# An antibody Fv against a TIGR04076 family protein

The target is a TIGR04076 family protein from Actinomycetota: MLPGSERVRVVVEKIDEMRGSGRVGDSFEVNGTALTLPPGGTFCPEALAVVLPIVVMRQSPLPADSWLIRKPWICGADARENLVMRVEGLDADEQESTEPGTEVTE

The starting Fv, numbered sequentially along each chain: VH: EVQLVQSGAEVKKPGSSVKVSCKASGYTFNNYIISWVRQAPGQGLEWMGEILPTYGSTYYAQKFQGRVTITADESTSTAYMELSSLRSEDTAVYYCARSRTTSYYFDYWGQGTLVTVSS VL: NFMLTQPHSVSESPGKTVTISCTRSSGSTIVGDNQWYQQRPGSAPTTVIYRSYERPSGVPDRFSGSIDSSSNSASLTISGLKTEDEADYYCQSHEIFKPSVVFGGGTKLTVL

Predicted starting complex, target first:
Amino acid sequence: MLPGSERVRVVVEKIDEMRGSGRVGDSFEVNGTALTLPPGGTFCPEALAVVLPIVVMRQSPLPADSWLIRKPWICGADARENLVMRVEGLDADEQESTEPGTEVTE
Amino acid sequence: EVQLVQSGAEVKKPGSSVKVSCKASGYTFNNYIISWVRQAPGQGLEWMGEILPTYGSTYYAQKFQGRVTITADESTSTAYMELSSLRSEDTAVYYCARSRTTSYYFDYWGQGTLVTVSS
Amino acid sequence: NFMLTQPHSVSESPGKTVTISCTRSSGSTIVGDNQWYQQRPGSAPTTVIYRSYERPSGVPDRFSGSIDSSSNSASLTISGLKTEDEADYYCQSHEIFKPSVVFGGGTKLTVL
Repeated sequence: MLPGSERVRVVVEKIDEMRGSGRVGDSFEVNGTALTLPPGGTFCPEALAVVLPIVVMRQSPLPADSWLIRKPWICGADARENLVMRVEGLDADEQESTEPGTEVTE
Repeated sequence: EVQLVQSGAEVKKPGSSVKVSCKASGYTFNNYIISWVRQAPGQGLEWMGEILPTYGSTYYAQKFQGRVTITADESTSTAYMELSSLRSEDTAVYYCARSRTTSYYFDYWGQGTLVTVSS
Repeated sequence: NFMLTQPHSVSESPGKTVTISCTRSSGSTIVGDNQWYQQRPGSAPTTVIYRSYERPSGVPDRFSGSIDSSSNSASLTISGLKTEDEADYYCQSHEIFKPSVVFGGGTKLTVL
């Protein structure tokens, strides 16, 4: 089992040519049960509604056949927009010897 | 401290195989992707494939499908890349690099292994 | 598959600003996840920008990244150029829905 991540970030990875309320790079984080946005940031509520259950799945241990392992993308609700989100587990496994960069703090 | 240490340079004849090792330390080996990237002399970087050691799952670039095999040994925290049917065009520096499972950002790189294929 | 196109070389004087482009081939919309690597002669690449905008710890804030969706490109900008910035720079991105990594052809930065 790949371990779950208490901290999960969702990032809009791609939007095809249609106009929407979101932009590539729009993001939010969930740490345990707390959701935060970057200062001044916004996130499309329809996209949020689609992805929140997937965030909860990513916070749980992942079996070998989980698509979240190497294909962590999910489409938003509007097929014309083709908004694609990436679901990132931010808790690396235990960092026992060093703190690599600012990946945890972003 | 995260480190990826690779095996030494090799000289090979055409038609043979080479197996390069990449020993990881300073992190939980099984839960990170190891990718292999090569660079021919004077050329750019070329991704060859990856492994997730936890499940032994691999993905290979189409160009190398059928010639490359990537493996991992969890007990020694070591990944391996084997390239078969070597040709002079395979002369390159071969790198291993680490990423998180949901990321394609290579945060740590090995020092590189020169493989020279000559008659 | 898609390609990433970079200029073959760029040059600029110390103290000035240079921008290196990375254009994704038509038919493949640029994604938000783009990386930039610096490589000095005889050394392994090192990351200077990840996720298009972020700097790893230890990378000076004079390195920055951006995306321009209208030109289907990502860019690396280095301000306050120093002679130590002379290196090859590679952009890197990936396919969506499969783990297929692509590097740009590389750009040789000369600081004169």

All structures and binding effects described here are computed, and none is measured.

## The aromatic contacts with target R70 and W73

Round 1 makes the heavy-chain substitution Y104S in CDR-H3. The tyrosine lies against target R70 and W73 and hydrogen-bonds to the R70 backbone. What Y104S does to predicted binding is weaken it greatly. No reliable bound arrangement emerges, probably because serine can neither cover the same surface nor reach as far with its hydroxyl. The starting design remains the running best.

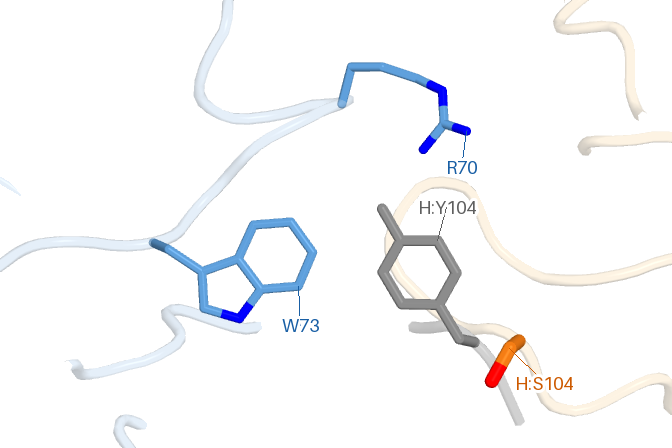
Heavy-chain Y104S beside target R70 and W73, with the old side chain gray, the new one orange and target residues blue. In every panel, a dashed line is a polar contact in that particular model; a bond that most other predictions lack is treated as absent in the text.

Round 2 combines heavy-chain Y59I, Y104S and D107E. Y59, in CDR-H2, also rests on target R70, while D107 sits near the like-charged target E103. The trio renders the binder far less potent in prediction and is dropped. Its placement is again uncertain. Y104S could explain the loss alone, so the other two cannot be judged.

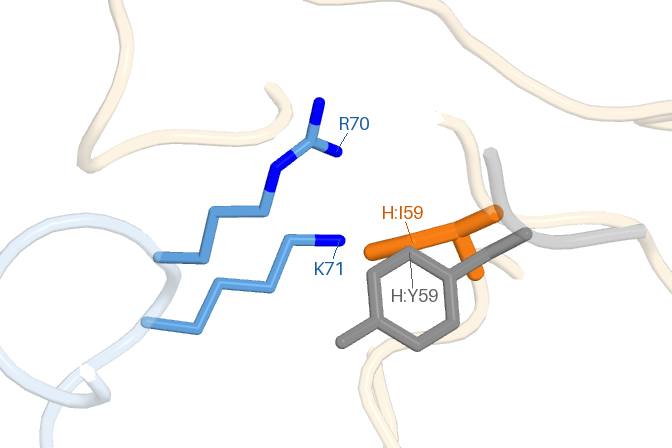
Heavy-chain Y59I beside target R70 and K71.

## The surface around target K14

Round 3 tries light-chain I96P in CDR-L3, where isoleucine touches target E13, K14, W73 and V84. The predicted consequence is greatly weakened binding, and isoleucine stays. There is no dependable complex to inspect, but proline restricts the backbone and may suit the loop poorly in this design's binding orientation.

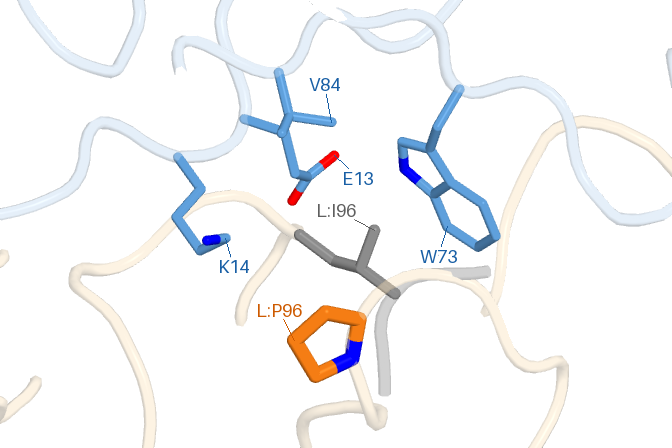
Light-chain I96P, laid onto the earlier design's pose, with target E13, K14, W73 and V84.

Round 4 shortens the same side chain with light-chain I96V. The variant is expected to associate about as readily as the running best and is not adopted. Valine keeps only target K14 and W73, which suggests that the contacts with E13 and V84 add little here.

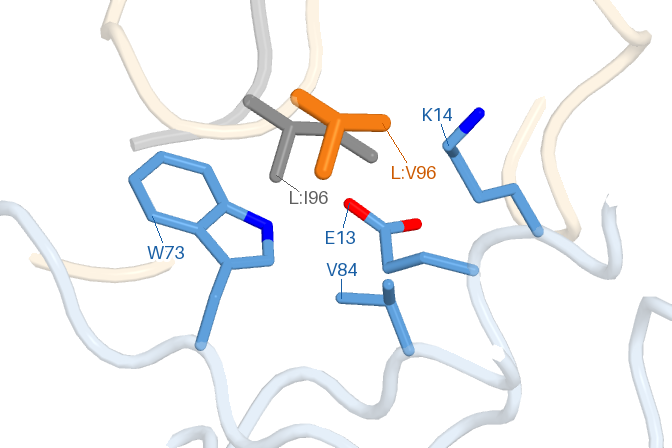
Light-chain I96V among target E13, K14, W73 and V84.

Round 5 pairs heavy-chain I33E with light-chain T29S, each in its chain's first CDR. I33 leans on target R70, while T29 touches target K14 and hydrogen-bonds to D16. In the prediction this mutant looks like a step backward, and it is set aside. Glutamate might seem a natural partner for arginine, but the complex is too uncertain to show such a pairing or to reveal which substitution costs more.

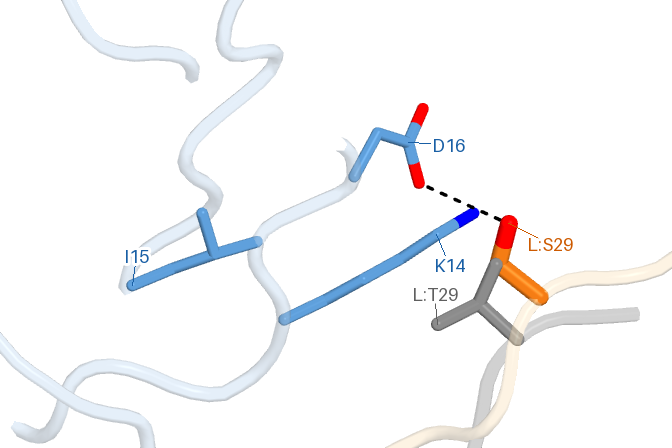
Light-chain T29S beside target K14, I15 and D16.

## The target strands carrying E13 and E88

Round 6 introduces heavy-chain S99R and T102D in CDR-H3, with light-chain G32A in CDR-L1. S99 has no stable partner, T102 touches target P72, and the G32 backbone hydrogen-bonds to both the backbone and side chain of target E13. What these substitutions do to computed binding is strengthen it, and all three enter the running best.

The binder shifts. Heavy-chain D102 keeps target P72, forms a salt bridge with R58, and makes hydrogen bonds involving R86 and G89, despite lying near the acidic E88. Light-chain A32 retains its hydrogen bonds and adds packing against target E13, while heavy-chain R99 finds no lasting contact. The aspartate's network is a plausible source of the gain, although no variant isolates it.

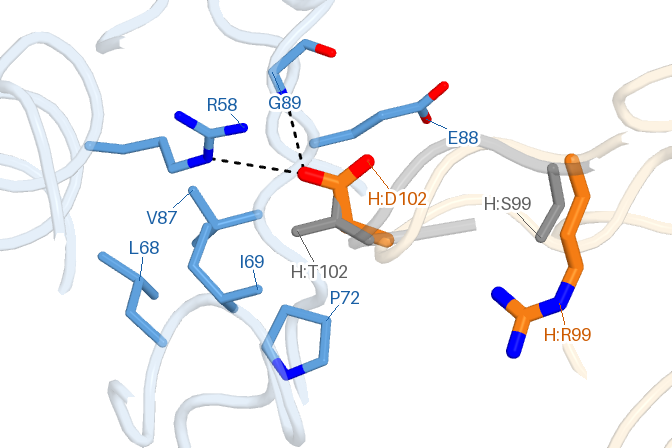
Heavy-chain T102D and S99R with target residues including R58, P72, E88 and G89.

Round 7 makes light-chain V31G, A32S and I96V. All three old residues touch target E13, and I96 also meets target K14 and W73. The combination renders the binder less potent in the model and is discarded. In a shifted complex, G31 and S32 merely graze the target, the hydrogen bonds from position 32 to target E13 disappear, and V96 retains only target W73. Losing the hold on E13 is the likely cost.

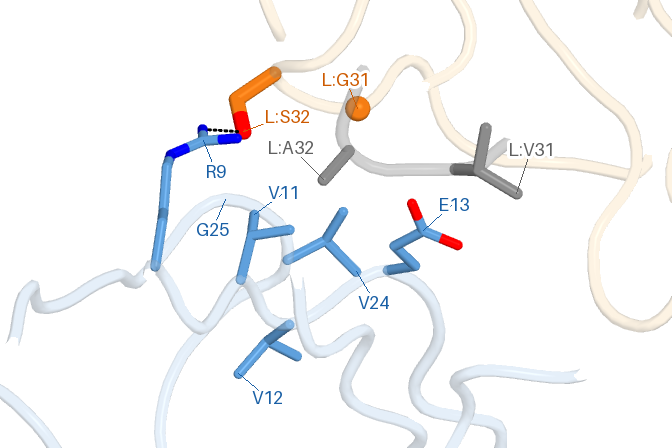
Light-chain A32S and V31G near target R9, V11, E13, V24 and G25.

Round 8 enlarges two of those neighbours of target E13, with light-chain V31I and I96F. The computed consequence is weakened binding, so neither is kept. I31 additionally reaches target K14 and F96 reaches target V84, but light-chain D33 loses a salt bridge to target R86 and light-chain H94 a hydrogen bond to target E13. Extra bulk may disturb the fit, though these contact changes do not establish the cause.

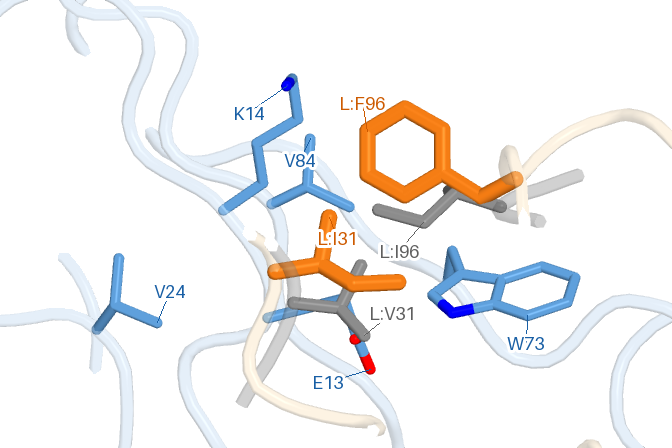
Light-chain I96F and V31I with target E13, K14, V24, W73 and V84.

## The flanking CDR1 and CDR2 loops

Round 9 tests heavy-chain Y32D in CDR-H1, where tyrosine only brushes target D93. The variant is predicted to associate about as readily as the running best, which stays unchanged. Aspartate makes no persistent contact, and the binder resettles with a few contacts exchanged elsewhere. The ring apparently contributes little.

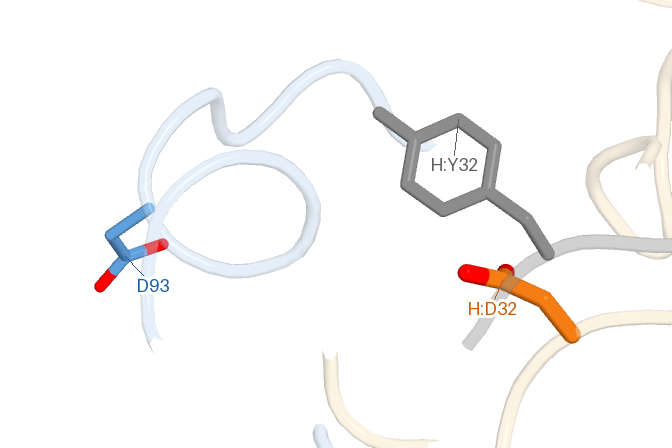
Heavy-chain Y32D near target D93.

Round 10 combines heavy-chain Y55H with light-chain A32N and R51Q. Y55 lies against target A64 and D65, A32 holds target E13, and R51 touches target R9 and forms a salt bridge with E88. As modelled, the mutant looks like a long step backward and is dropped. No trustworthy arrangement is found. Removing the charge at 51, crowding position 32 and shrinking the ring at 55 could each contribute.

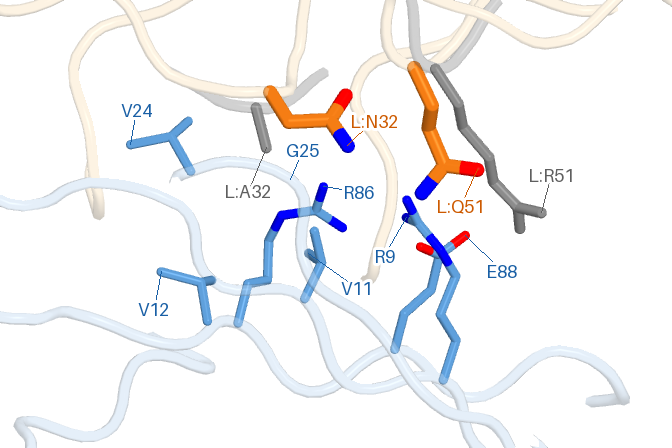
Light-chain A32N and R51Q, laid onto the earlier design's pose, with target residues including R9, V11, R86 and E88.

Round 11 makes light-chain Y53N at a CDR-L2 position with no regular target contact. What Y53N does to predicted binding is strengthen it, and it joins the running best. Asparagine has no steady partner either. Elsewhere, backbone hydrogen bonds appear from heavy-chain S57 to target R70 and from light-chain D33 to target E13, while the two polar links lost in round 8 vanish here too. The effect seems indirect, and the contacts do not clearly explain it.

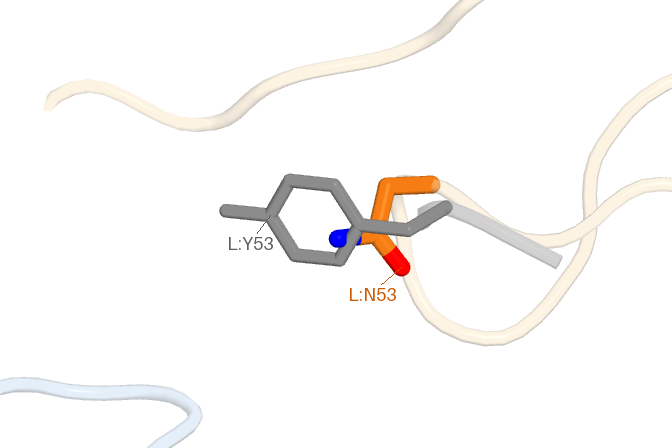
Light-chain Y53N, with no target residue close enough to be drawn.

## The target's N-terminus and I69

Round 12 introduces heavy-chain T54L in CDR-H2, where threonine touches target A64. T54L renders the binder more potent in prediction and is carried forward. Leucine reaches target M1 and L2, heavy-chain N31 gains target L2 and P3, and heavy-chain Y55 gains target M1. A longer, nonpolar side chain plausibly helps gather this hydrophobic terminus against the antibody.

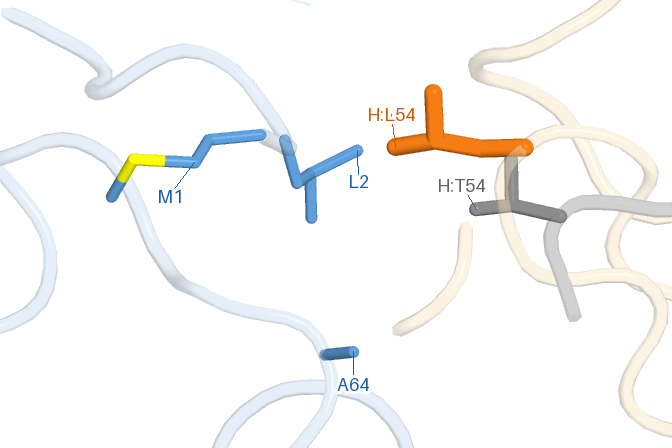
Heavy-chain T54L with target M1, L2 and A64.

Round 13 tries heavy-chain T101N in CDR-H3, where threonine rests against target I69. The expected consequence is much weaker binding, so threonine stays. Asparagine hydrogen-bonds to the I69 backbone but gives up the packing, and as the binder moves, heavy-chain N31 loses target L2 and P3. Threonine's compact, methyl-bearing branch probably suits this nonpolar neighbour better than an amide does.

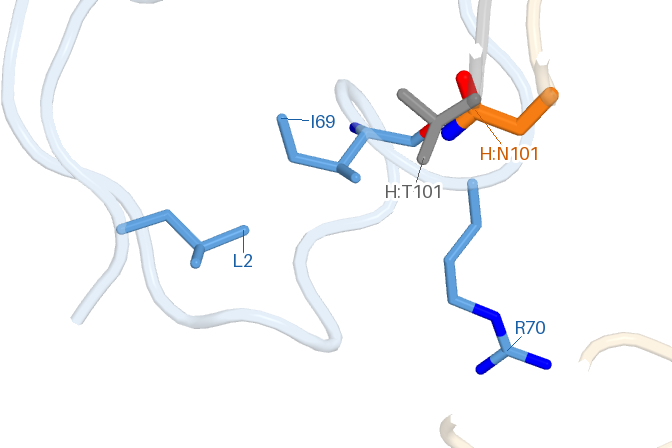
Heavy-chain T101N with target L2, I69 and R70.

## Around target E88 and E13

Round 14 pairs heavy-chain R100K with light-chain I96P. R100 forms a salt bridge with target E88, and I96 touches target E13, K14, W73 and V84. The variant is predicted to associate more readily than the running best and replaces it.

In a shifted complex, K100 pairs with both target E88 and E94 and hydrogen-bonds to the G89 backbone, while P96 keeps all of isoleucine's partners. The lysine's added charge pairing may help, but neither substitution can be credited alone. The contrast with round 3 suggests that tolerance of proline depends on the rest of the interface.

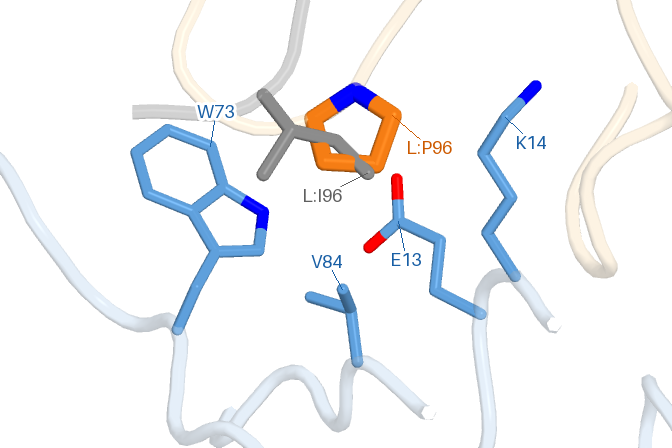
Light-chain I96P among target E13, K14, W73 and V84.

Round 15 tests light-chain A32S alone. Alanine sits against target E13, and their backbones share a hydrogen bond. In the prediction this mutant looks like a wash, and alanine is retained. Serine preserves both interactions, which hints that the loss in round 7 arose from V31G or from the combination, although the background has since changed.

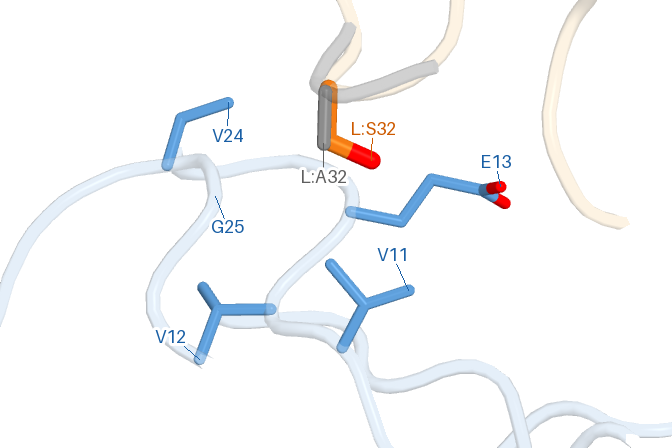
Light-chain A32S with target V11, V12, E13, V24 and G25.

## The interface as a whole

The overall best design comes from round 14. It carries heavy-chain T54L, S99R, R100K and T102D with light-chain G32A, Y53N and I96P. Its interface is modelled with confidence, and its predicted binding is far better than that of the starting Fv.

Its sequence: VH: EVQLVQSGAEVKKPGSSVKVSCKASGYTFNNYIISWVRQAPGQGLEWMGEILPLYGSTYYAQKFQGRVTITADESTSTAYMELSSLRSEDTAVYYCARRKTDSYYFDYWGQGTLVTVSS VL: NFMLTQPHSVSESPGKTVTISCTRSSGSTIVADNQWYQQRPGSAPTTVIYRSNERPSGVPDRFSGSIDSSSNSASLTISGLKTEDEADYYCQSHEPFKPSVVFGGGTKLTVL

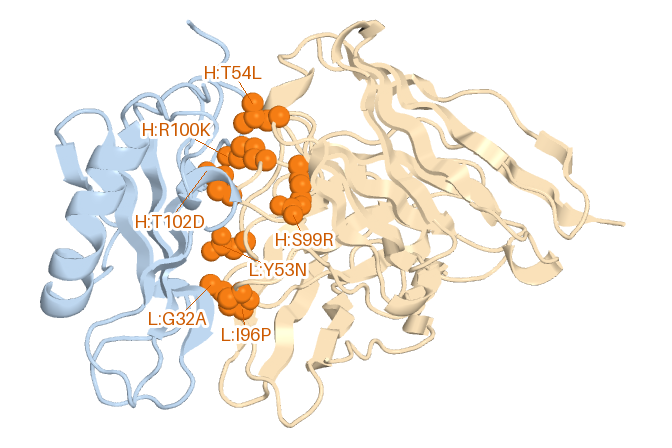
The whole final complex, with the target pale blue, the binder pale orange and side chains that differ from the start as orange spheres.

The predictions favor aromatic cover for target R70 and W73, notably tyrosine at heavy-chain 104, and threonine at heavy-chain 101 against target I69. The favored charges are complementary: heavy-chain K100 and light-chain R51 face target E88 and E94, while heavy-chain D102 faces target R58, though none is tested singly. Along target E13 and K14, they favor valine at light-chain 31, a small residue at 32 that keeps the backbone hydrogen bond, and a compact nonpolar residue at 96. Heavy-chain L54 and light-chain N53 each improve predicted binding, yet neither has a steady contact in the final complex.

The predictions argue against serine at heavy-chain 104, asparagine at heavy-chain 101, and combinations that shrink or enlarge light-chain 31 and 96 together. They also warn against moving proline at light-chain 96 into another design without checking it there.